Interviewer: The target is a DUF1232 domain-containing protein from Desulfosarcina ovata, with this sequence: MADLFPEGLTKKEFDLLNRCSNEISDTPLDDLLKQAARHLEKVRCAHTENLFVNFKLARHIYQTFQRVTDEWENIPSHGKPWLKGMIRYFTLSSDLECDFTSPIGFDDDVEIMNACLRLAGREDLCIDPEDFDDV

The starting design is a 63-residue minibinder: MSELERLERIAKYAAKLFNRHVDHAELARQLRILVPSPEDFQEFRAMVAREMRIQRREAAAAQ

Predicted structure:
């Protein structure tokens, strides 16, 4: 079987995700979720200072991580490194769009998450960021 | 002009500035002054986000 990897991403998005997936191969899933929770708290704080920050979307992304990890044993093995990579990507402070200042700062996170979810057979969890513009 | 039309005009301009990577924190502060009503601001934020995406799609299509 040829390698399976996320599709529908820009080159920059894929390169960053691929780096994240490689970096976290030894990181326990629970540690990644704790890192994501800490990042979500930073987003909540940023939103108190800047109402353009989309905290509602960031919270939903985190909740999606929780749903995926609740059923981790059912995830195809080829999808697991990428799903861990997407969680790592969410915790990056220097992604392609400014999470803490831009109204669409999580759009790239959603594109990354949707691509990984499709690969993992969880297209049912994919979202459209436009559905979260009004908090 | 109506208040909705005013907010739409401001949102279009704000989206252009957000897409240029100007000082986002200063821009956000100035926009909060221009749209002081908390309820109007919530709708305004959604307008800005949608307009940013429209402008990015139009720029990509023109490439």
């Amino acid at each position: 079987m040829a390698d399976l990897f996320p599709e529908g991403l820009t080159k920059k998005e894929f390169d960053l995700l691929n780096r994240c997936s490689n970096e976290i191969s030894d990181t326990p899933l629970d540690d990644l979720l704790k890192q994501a929770a800490r990042h979500l708290e930073k987003v909540r704080c940023a939103h108190t200072e800047n109402l353009f920050v989309n905290f509602k979307l960031a919270r939903h992304i985190y909740q999606t991580f929780q749903r995926v990890t609740d059923e981790w044993e059912n995830i195809p093995s080829h999808g697991k490194p990428w799903l861990k990579g997407m969680i790592r990507y969410f915790t990056l402070s220097s992604d392609l769009e400014c999470d803490f200042t831009s109204p669409i700062g999580f759009d790239d996170d959603v594109e990354i998450m949707n691509a990984c979810l499709r690969l993992a057979g969880r297209e049912d969890l994919c979202i459209d960021p436009e559905d979260f513009d009004d908090v | 002009m109506s208040e909705l039309e005013r907010l739409e005009r401001i949102a279009k301009y704000a989206a252009k500035l957000f897409n240029r990577h100007v000082d986002h924190a200063e821009l956000a502060r100035q926009l909060r002054i221009l749209v002081p009503s908390p309820e109007d601001f919530q709708e305004f934020r959604a307008m800005v986000a949608r307009e940013m995406r429209i402008q990015r799609r139009e720029a990509a299509a023109a490439q």

Where does it sit on the target?

Designer: Mostly on loops. The target offers hydrophobic side chains at Leu51, Phe52, Pro103 and Ile104, and acidic ones at Asp107, Glu130, Asp133 and Asp134. The binder meets them with three helices, chiefly the third. All structures and binding effects here are computed predictions, not measurements.

Interviewer: Each trial makes substitutions in the best binder so far, which we call the template. What is your best estimate for Ala28→Ser with Arg45→Asn: does the pair strengthen, weaken or preserve binding?

Designer: Weakens it greatly, by this estimate. Binder Ala28, in helix 2, rests against target Phe52. Binder Arg45, in helix 3, lies against the target's Phe52 and Val135 and hydrogen-bonds to its backbone at Leu51 and Asp133. Neither replacement keeps a steady contact, and the binder shifts. The blame can't be divided between them.

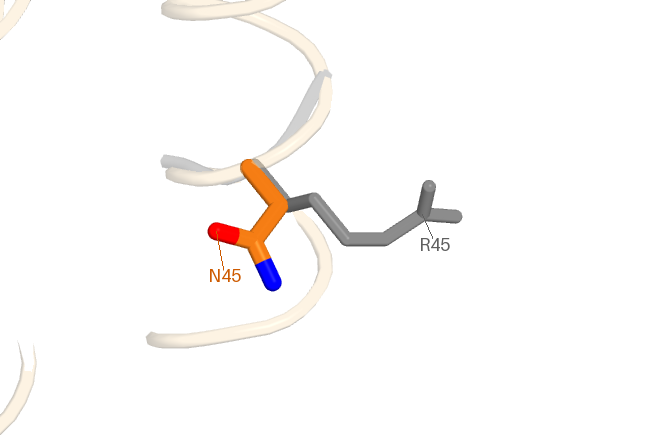
Arg45→Asn with the old binder laid onto the new pose, the old side chain gray and the new one orange; target residues, otherwise blue, are too distant to appear. Each close-up shows one of several predicted models, with close polar atoms joined by dashes; the text counts only contacts that most of the models share.

Interviewer: His24→Asn with Arg50→Lys: good idea or bad idea for binding?

Designer: Good idea; predicted affinity rises, and both enter the template. In helix 2, binder Asn24 keeps histidine's hydrogen bond to target Thr101 with less packing. Binder position 50 only grazes target Asp133 before and after. These contacts don't explain the gain.

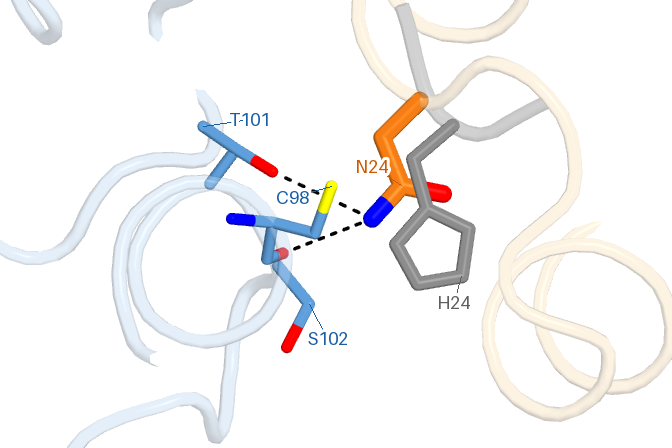
His24→Asn beside target Cys98, Thr101 and Ser102.

Interviewer: What are Leu31→Phe and Arg53→Lys likely to do to binding?

Designer: Likely diminish it sharply. Binder position 31 still touches target Phe52. Binder Lys53 retains arginine's salt bridges to target Asp107 and Asp133 and its contact with Ile104, but no longer reaches Glu130. The larger ring may fit poorly, or lysine may be too short; this pair can't tell us which.

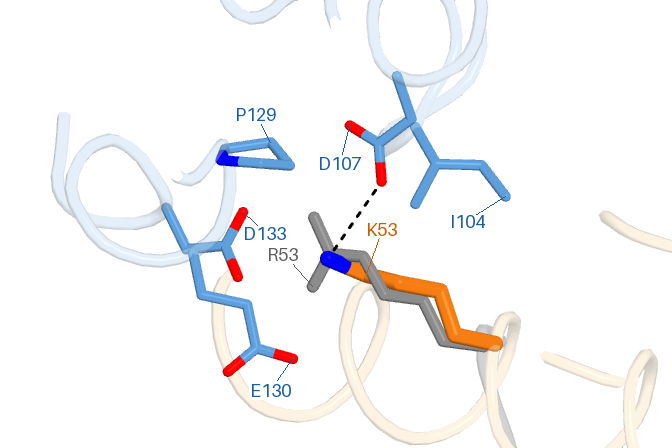
Arg53→Lys among target Ile104, Asp107, Glu130 and Asp133.

Interviewer: Relative to the template, is the variant with Phe18→Val, Asn24→Leu, Gln42→Asn and Ala46→Val a tighter or a looser binder?

Designer: Far looser, as modelled. Binder Phe18, in helix 1, covers target Phe52, Ser102 and Pro103, whereas valine just brushes Ser102. Binder Leu24 touches target Thr101, but its side chain cannot hydrogen-bond. Those losses may outweigh a new hydrogen bond from binder Asn42 to target Asp134. Binder Val46 keeps alanine's partners.

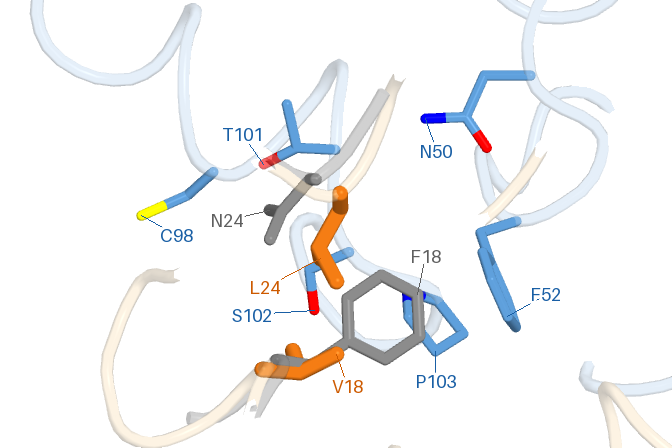
Asn24→Leu and Phe18→Val near target Phe52, Thr101, Ser102 and Pro103.

Interviewer: Tell me plainly whether Ala25→His, Arg32→Tyr, Gln42→His and Arg53→Phe together help or harm binding.

Designer: They harm it badly in the prediction. The binder sits differently, with none of the new residues in steady contact. Binder Arg32's contact with target Leu51 is gone, as are position 53's salt bridges, which an uncharged ring cannot form.

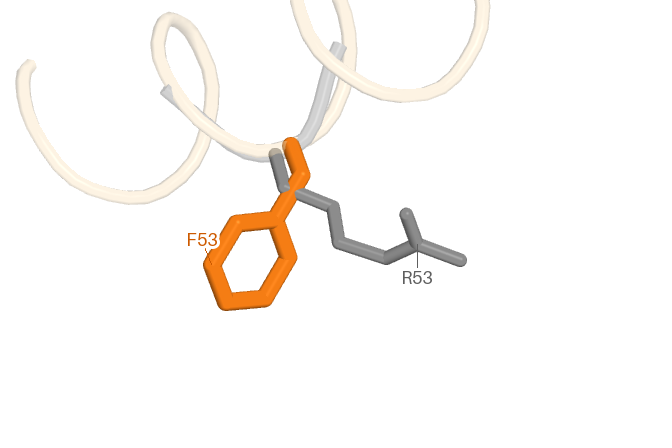
Arg53→Phe, with the old binder laid onto the new pose and no target residue close enough to draw.

Interviewer: Is binding preserved with Phe18→Tyr and Val22→Gly?

Designer: No, it's predicted to be much reduced. Binder Tyr18 keeps phenylalanine's partners, and loop position 22 has no steady target contact either way. Yet contacts disappear elsewhere, including binder Asn24's hydrogen bond to target Thr101. Glycine might loosen the loop leading into helix 2.

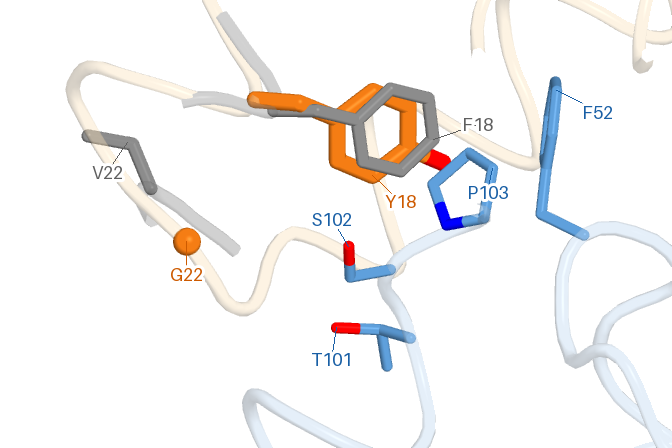
Phe18→Tyr and Val22→Gly with target Phe52, Thr101, Ser102 and Pro103.

Interviewer: Would you estimate that Arg45→Asp with Arg53→Glu strengthens, weakens or preserves binding?

Designer: Weakens it severely, by this estimate. Both positions lose their contacts, and the binder adopts another pose. The arginines both engage target Asp133, so reversing their charges plausibly turns attraction to this acidic patch into repulsion.

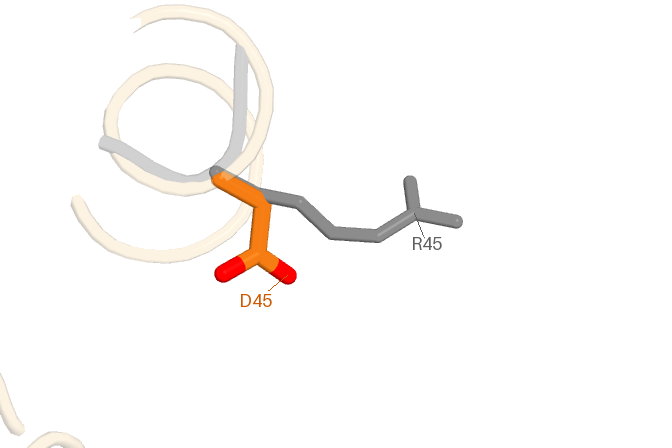
Arg45→Asp, with the old binder overlaid on the new pose and no target residue within drawing range.

Interviewer: Phe41→Leu with Met52→Glu: good idea or bad?

Designer: Bad idea; computed binding drops steeply. In helix 3, binder Phe41 lies against target Leu51 and Phe52, and binder Met52 against target Pro103 and Ile104. The pose changes and neither replacement holds a contact. A smaller side chain at one hydrophobic patch and a charge at the other could each contribute.

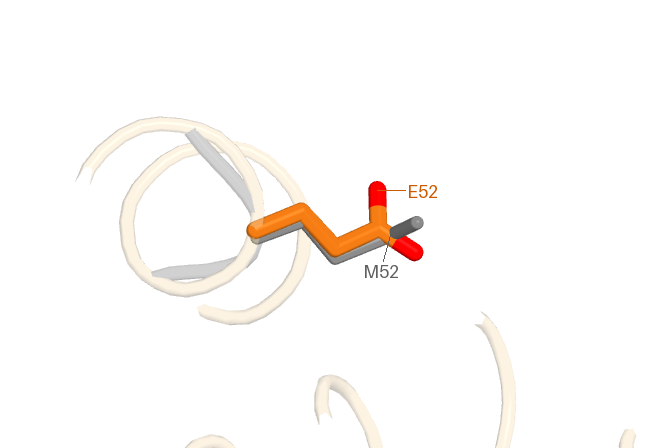
Met52→Glu, with the old binder laid onto the new pose and no target residue near enough to show.

Interviewer: What is Ala28→Leu with Leu31→Lys likely to do?

Designer: Likely diminish binding a great deal. No reliable pose emerges, so the new contacts are unknown. Both original residues touch target Phe52, where extra bulk or a buried charge could be hard to accommodate.

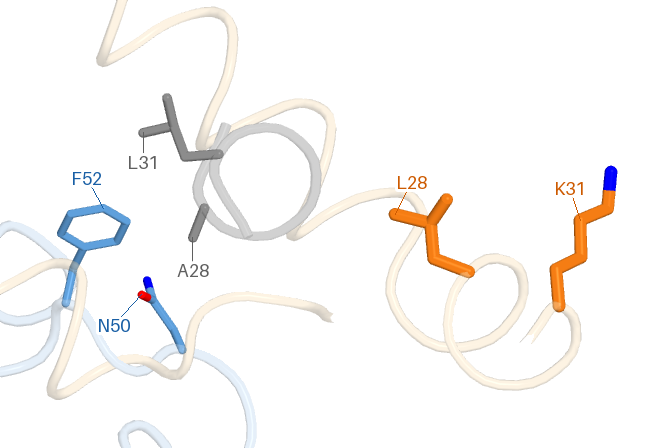
Ala28→Leu and Leu31→Lys laid onto the earlier design's pose, beside target Asn50 and Phe52.

Interviewer: Does Phe18→Tyr alone give a tighter or a looser binder than the template?

Designer: Looser, in the prediction. The ring still meets target Phe52 and Pro103, but no longer Ser102. Binder Arg32 also loses target Leu51, and binder Ala46 loses target Asp134. The added hydroxyl may disturb how this template seats.

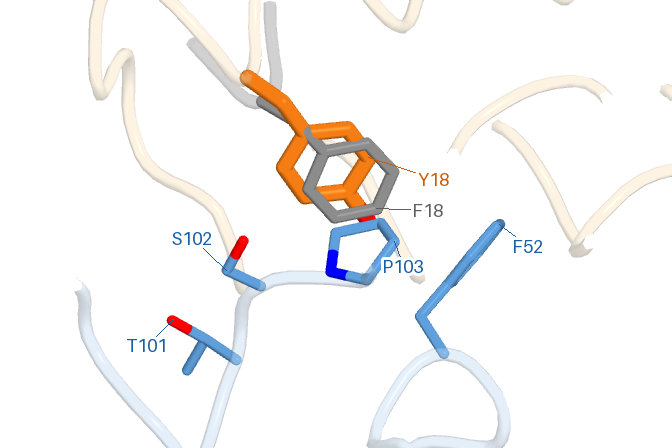
Phe18→Tyr beside target Phe52, Thr101, Ser102 and Pro103.

Interviewer: Plainly, do Leu31→Glu, Phe44→Tyr, Arg45→Phe and Lys50→Glu help or harm?

Designer: They harm predicted binding greatly, and the binder can't be placed with confidence. In the template, Leu31, Phe44 and Arg45 all surround target Phe52. The substitutions make that pocket more polar, remove arginine's hydrogen-bonding group and add negative charge facing an acidic target. Any of these might matter.

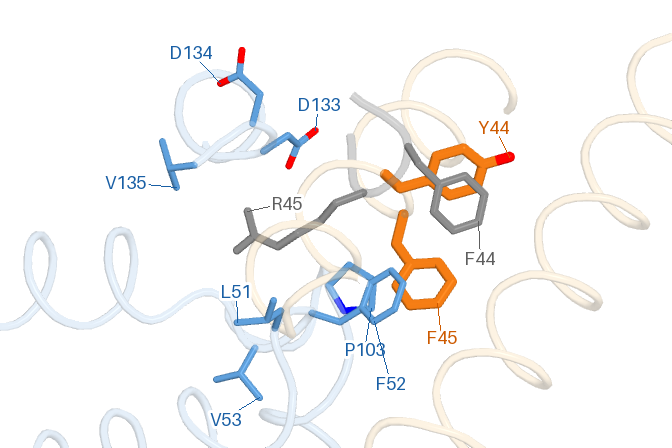
Arg45→Phe and Phe44→Tyr laid onto the earlier design's pose, near target Leu51, Phe52, Pro103 and Asp133.

Interviewer: Is binding preserved with Ala28→Leu and Gln42→Asp?

Designer: No, modelled binding is reduced. Binder Leu28 touches target Asn50 and Phe52, as alanine does, while binder Arg32 loses target Leu51. Binder Asp42 only skims the target's acidic tail. Crowding and charge repulsion are both possible.

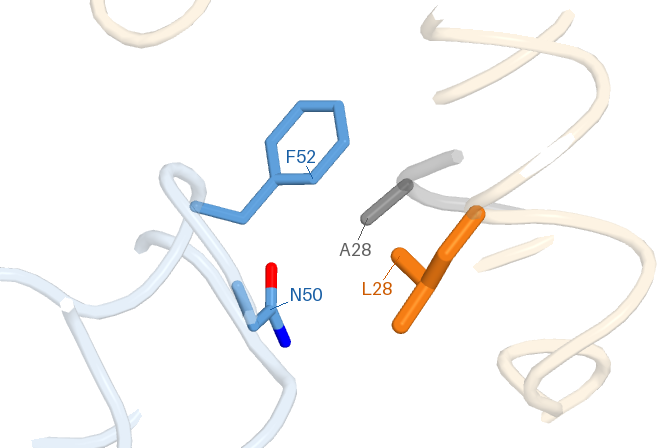
Ala28→Leu beside target Asn50 and Phe52.

Interviewer: What is your estimate for Ile10→Leu, Phe18→Tyr, His21→Gly and Pro38→Leu: stronger, weaker or unchanged binding?

Designer: Stronger, by this estimate, and all four join the template. Binder Leu38, in helix 3, gains a faint contact with target Leu51, while the loop's Gly21 gives up one with target Asp99. Binder position 10 has no steady contact, and Tyr18 keeps target Phe52 and Pro103. Since tyrosine alone is unfavorable, the other substitutions presumably compensate, but the contacts don't show how.

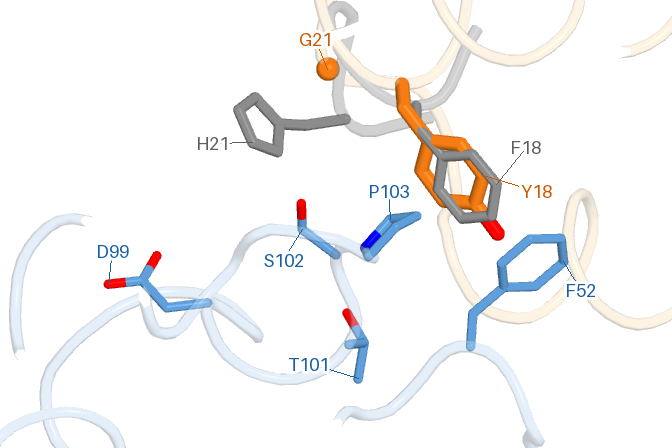
Phe18→Tyr and His21→Gly with target Phe52, Asp99 and Pro103.

Interviewer: Arg32→Leu with Val48→Leu: good idea or bad for binding?

Designer: Bad idea; expected affinity falls sharply. Both leucines touch target Phe52, and binder Leu48 also reaches target Pro103. However, binder Tyr18 loses target Phe52, and binder Asn24 loses its hydrogen bond to target Thr101. The new packing may displace existing interactions.

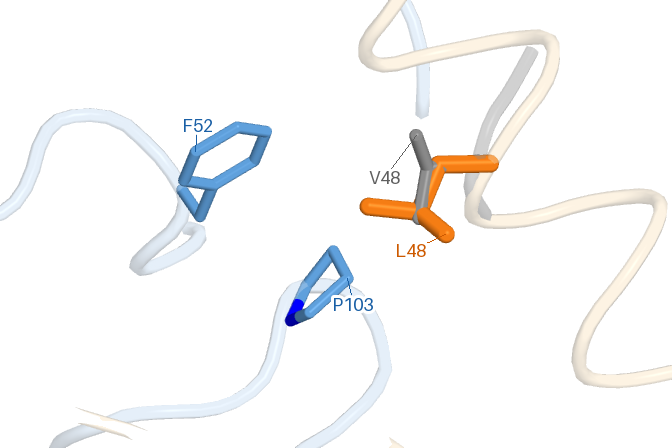
Val48→Leu beside target Phe52 and Pro103.

Interviewer: What's Arg45→Lys likely to do to binding?

Designer: Likely nothing, and the template keeps arginine. Lysine still lies against target Phe52 and hydrogen-bonds to the target backbone at Leu51, though arginine's bonds at Phe52, Pro103 and Asp133 go. A long, positive side chain that reaches target Leu51 seems sufficient.

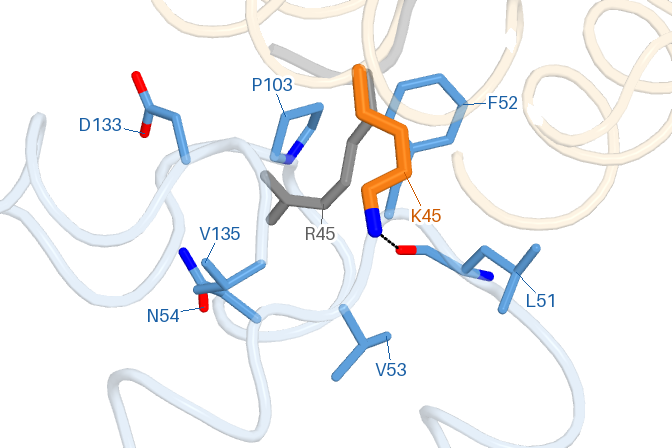
Arg45→Lys among target Leu51, Phe52, Pro103 and Asp133.

Interviewer: Against this template, is Ala28→Leu alone tighter or looser?

Designer: Much looser, as computed. Leucine keeps target Phe52 and adds Asn50, and some contacts appear elsewhere, although binder Arg45 loses target Asn54. The contacts don't readily explain so large a drop. My inference is that this space suits a small side chain.

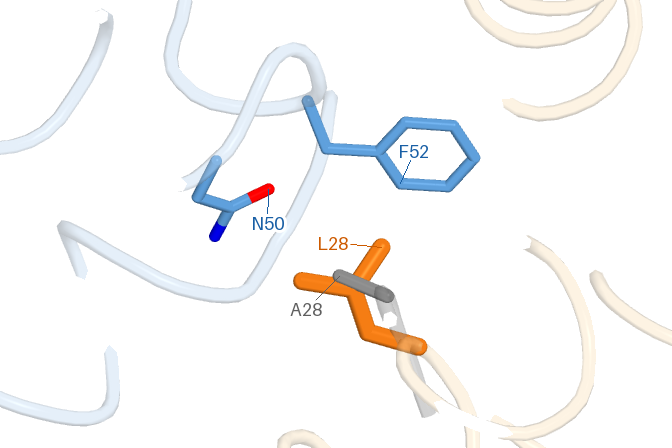
Ala28→Leu with target Asn50 and Phe52.

Interviewer: Tell me plainly whether Ala49→Met helps or harms binding.

Designer: It helps, the prediction says, and it enters the template. Alanine, in helix 3, scarcely reaches target Pro103, Ile104 and Asp133. Methionine settles against them and against target Asn54. Its long, flexible side chain probably fills a gap, outweighing the contacts lost between binder Arg45 and target Asn54, and between binder Ala46 and target Asp133.

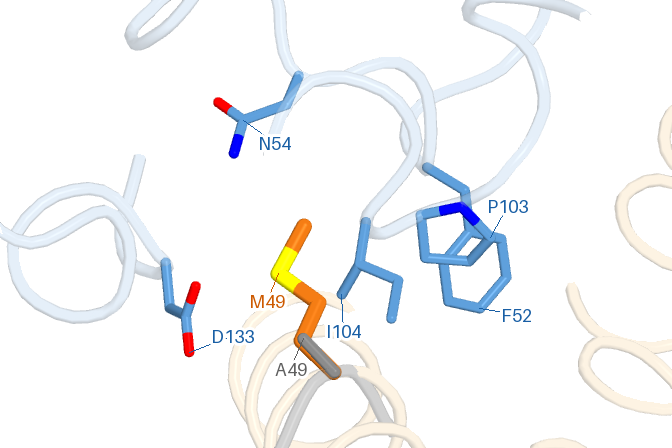
Ala49→Met among target Asn54, Pro103, Ile104 and Asp133.

Interviewer: Is binding preserved with Gln42→Ser and Arg53→Glu?

Designer: No, it's predicted to fall a long way. The binder takes a different pose, position 42 loses target Val135, and position 53 loses all its steady contacts. Glutamate is probably repelled by target Asp107 and Asp133, though serine may share the blame.

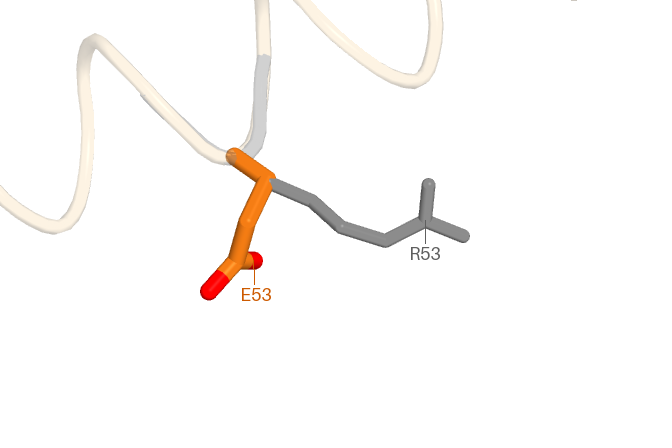
Arg53→Glu, with the old binder overlaid on the new pose and no target residue close enough to draw.

Interviewer: By your estimate, does Arg45→Tyr strengthen, weaken or preserve binding?

Designer: Weakens it greatly, by this estimate. Tyrosine touches target Phe52, Pro103 and Val135, but lacks arginine's hydrogen bonds to the target backbone at Leu51 and Asp133. Binder Met49 also loses target Asn54. Given that lysine is tolerated, packing alone seems unable to replace a flexible, positively charged hydrogen-bond donor.

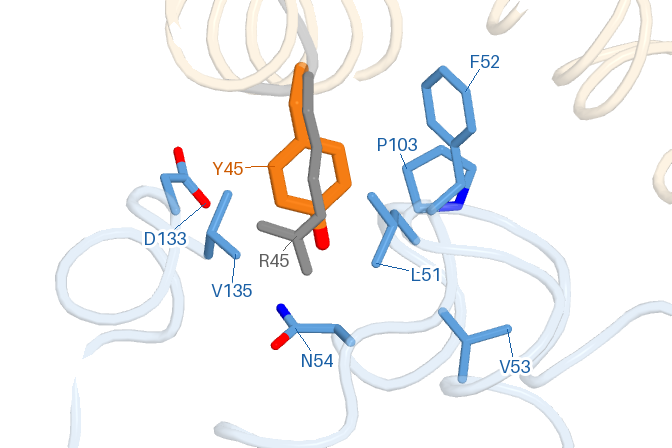
Arg45→Tyr among target Leu51, Phe52, Pro103, Asp133 and Val135.

Interviewer: Which design comes out best overall?

Designer: The one carrying Ile10→Leu, Phe18→Tyr, His21→Gly, His24→Asn, Pro38→Leu, Ala49→Met and Arg50→Lys. It is predicted to bind far better than the start, with a confidently modelled interface. Its sequence is: MSELERLERLAKYAAKLYNRGVDNAELARQLRILVPSLEDFQEFRAMVMKEMRIQRREAAAAQ

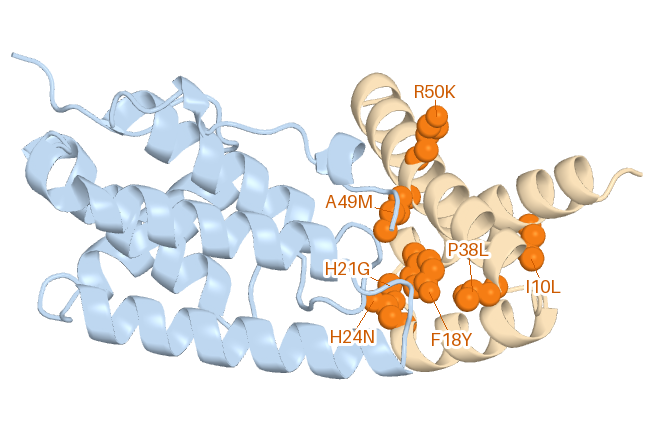
The whole final complex, with the target pale blue, the binder pale orange and side chains that differ from the start as orange spheres.

Interviewer: So what does this target want from a binder?

Designer: The predictions favor a snug hydrophobic pocket around target Phe52, built from an aromatic ring at binder position 18, a small Ala28, and Leu31, Phe41, Phe44 and Val48. They favor covering target Pro103 and Ile104 with the binder's Met49 and Met52; Met49 is the only gain traced to a single substitution.

They also favor long, positive side chains: arginine or lysine at binder position 45 to bond with the target backbone, and arginine at 53 to pair with target Asp107 and Asp133. At binder position 24, they lean toward a hydrogen-bonding partner for target Thr101. The evidence is most direct at positions 18, 28, 45 and 49, since the others change only in combination.

The things to avoid, by these predictions, are acidic or aromatic residues at binder positions 45 and 53, charges replacing the hydrophobic contacts, and extra bulk in the pocket around target Phe52, even when it adds contacts.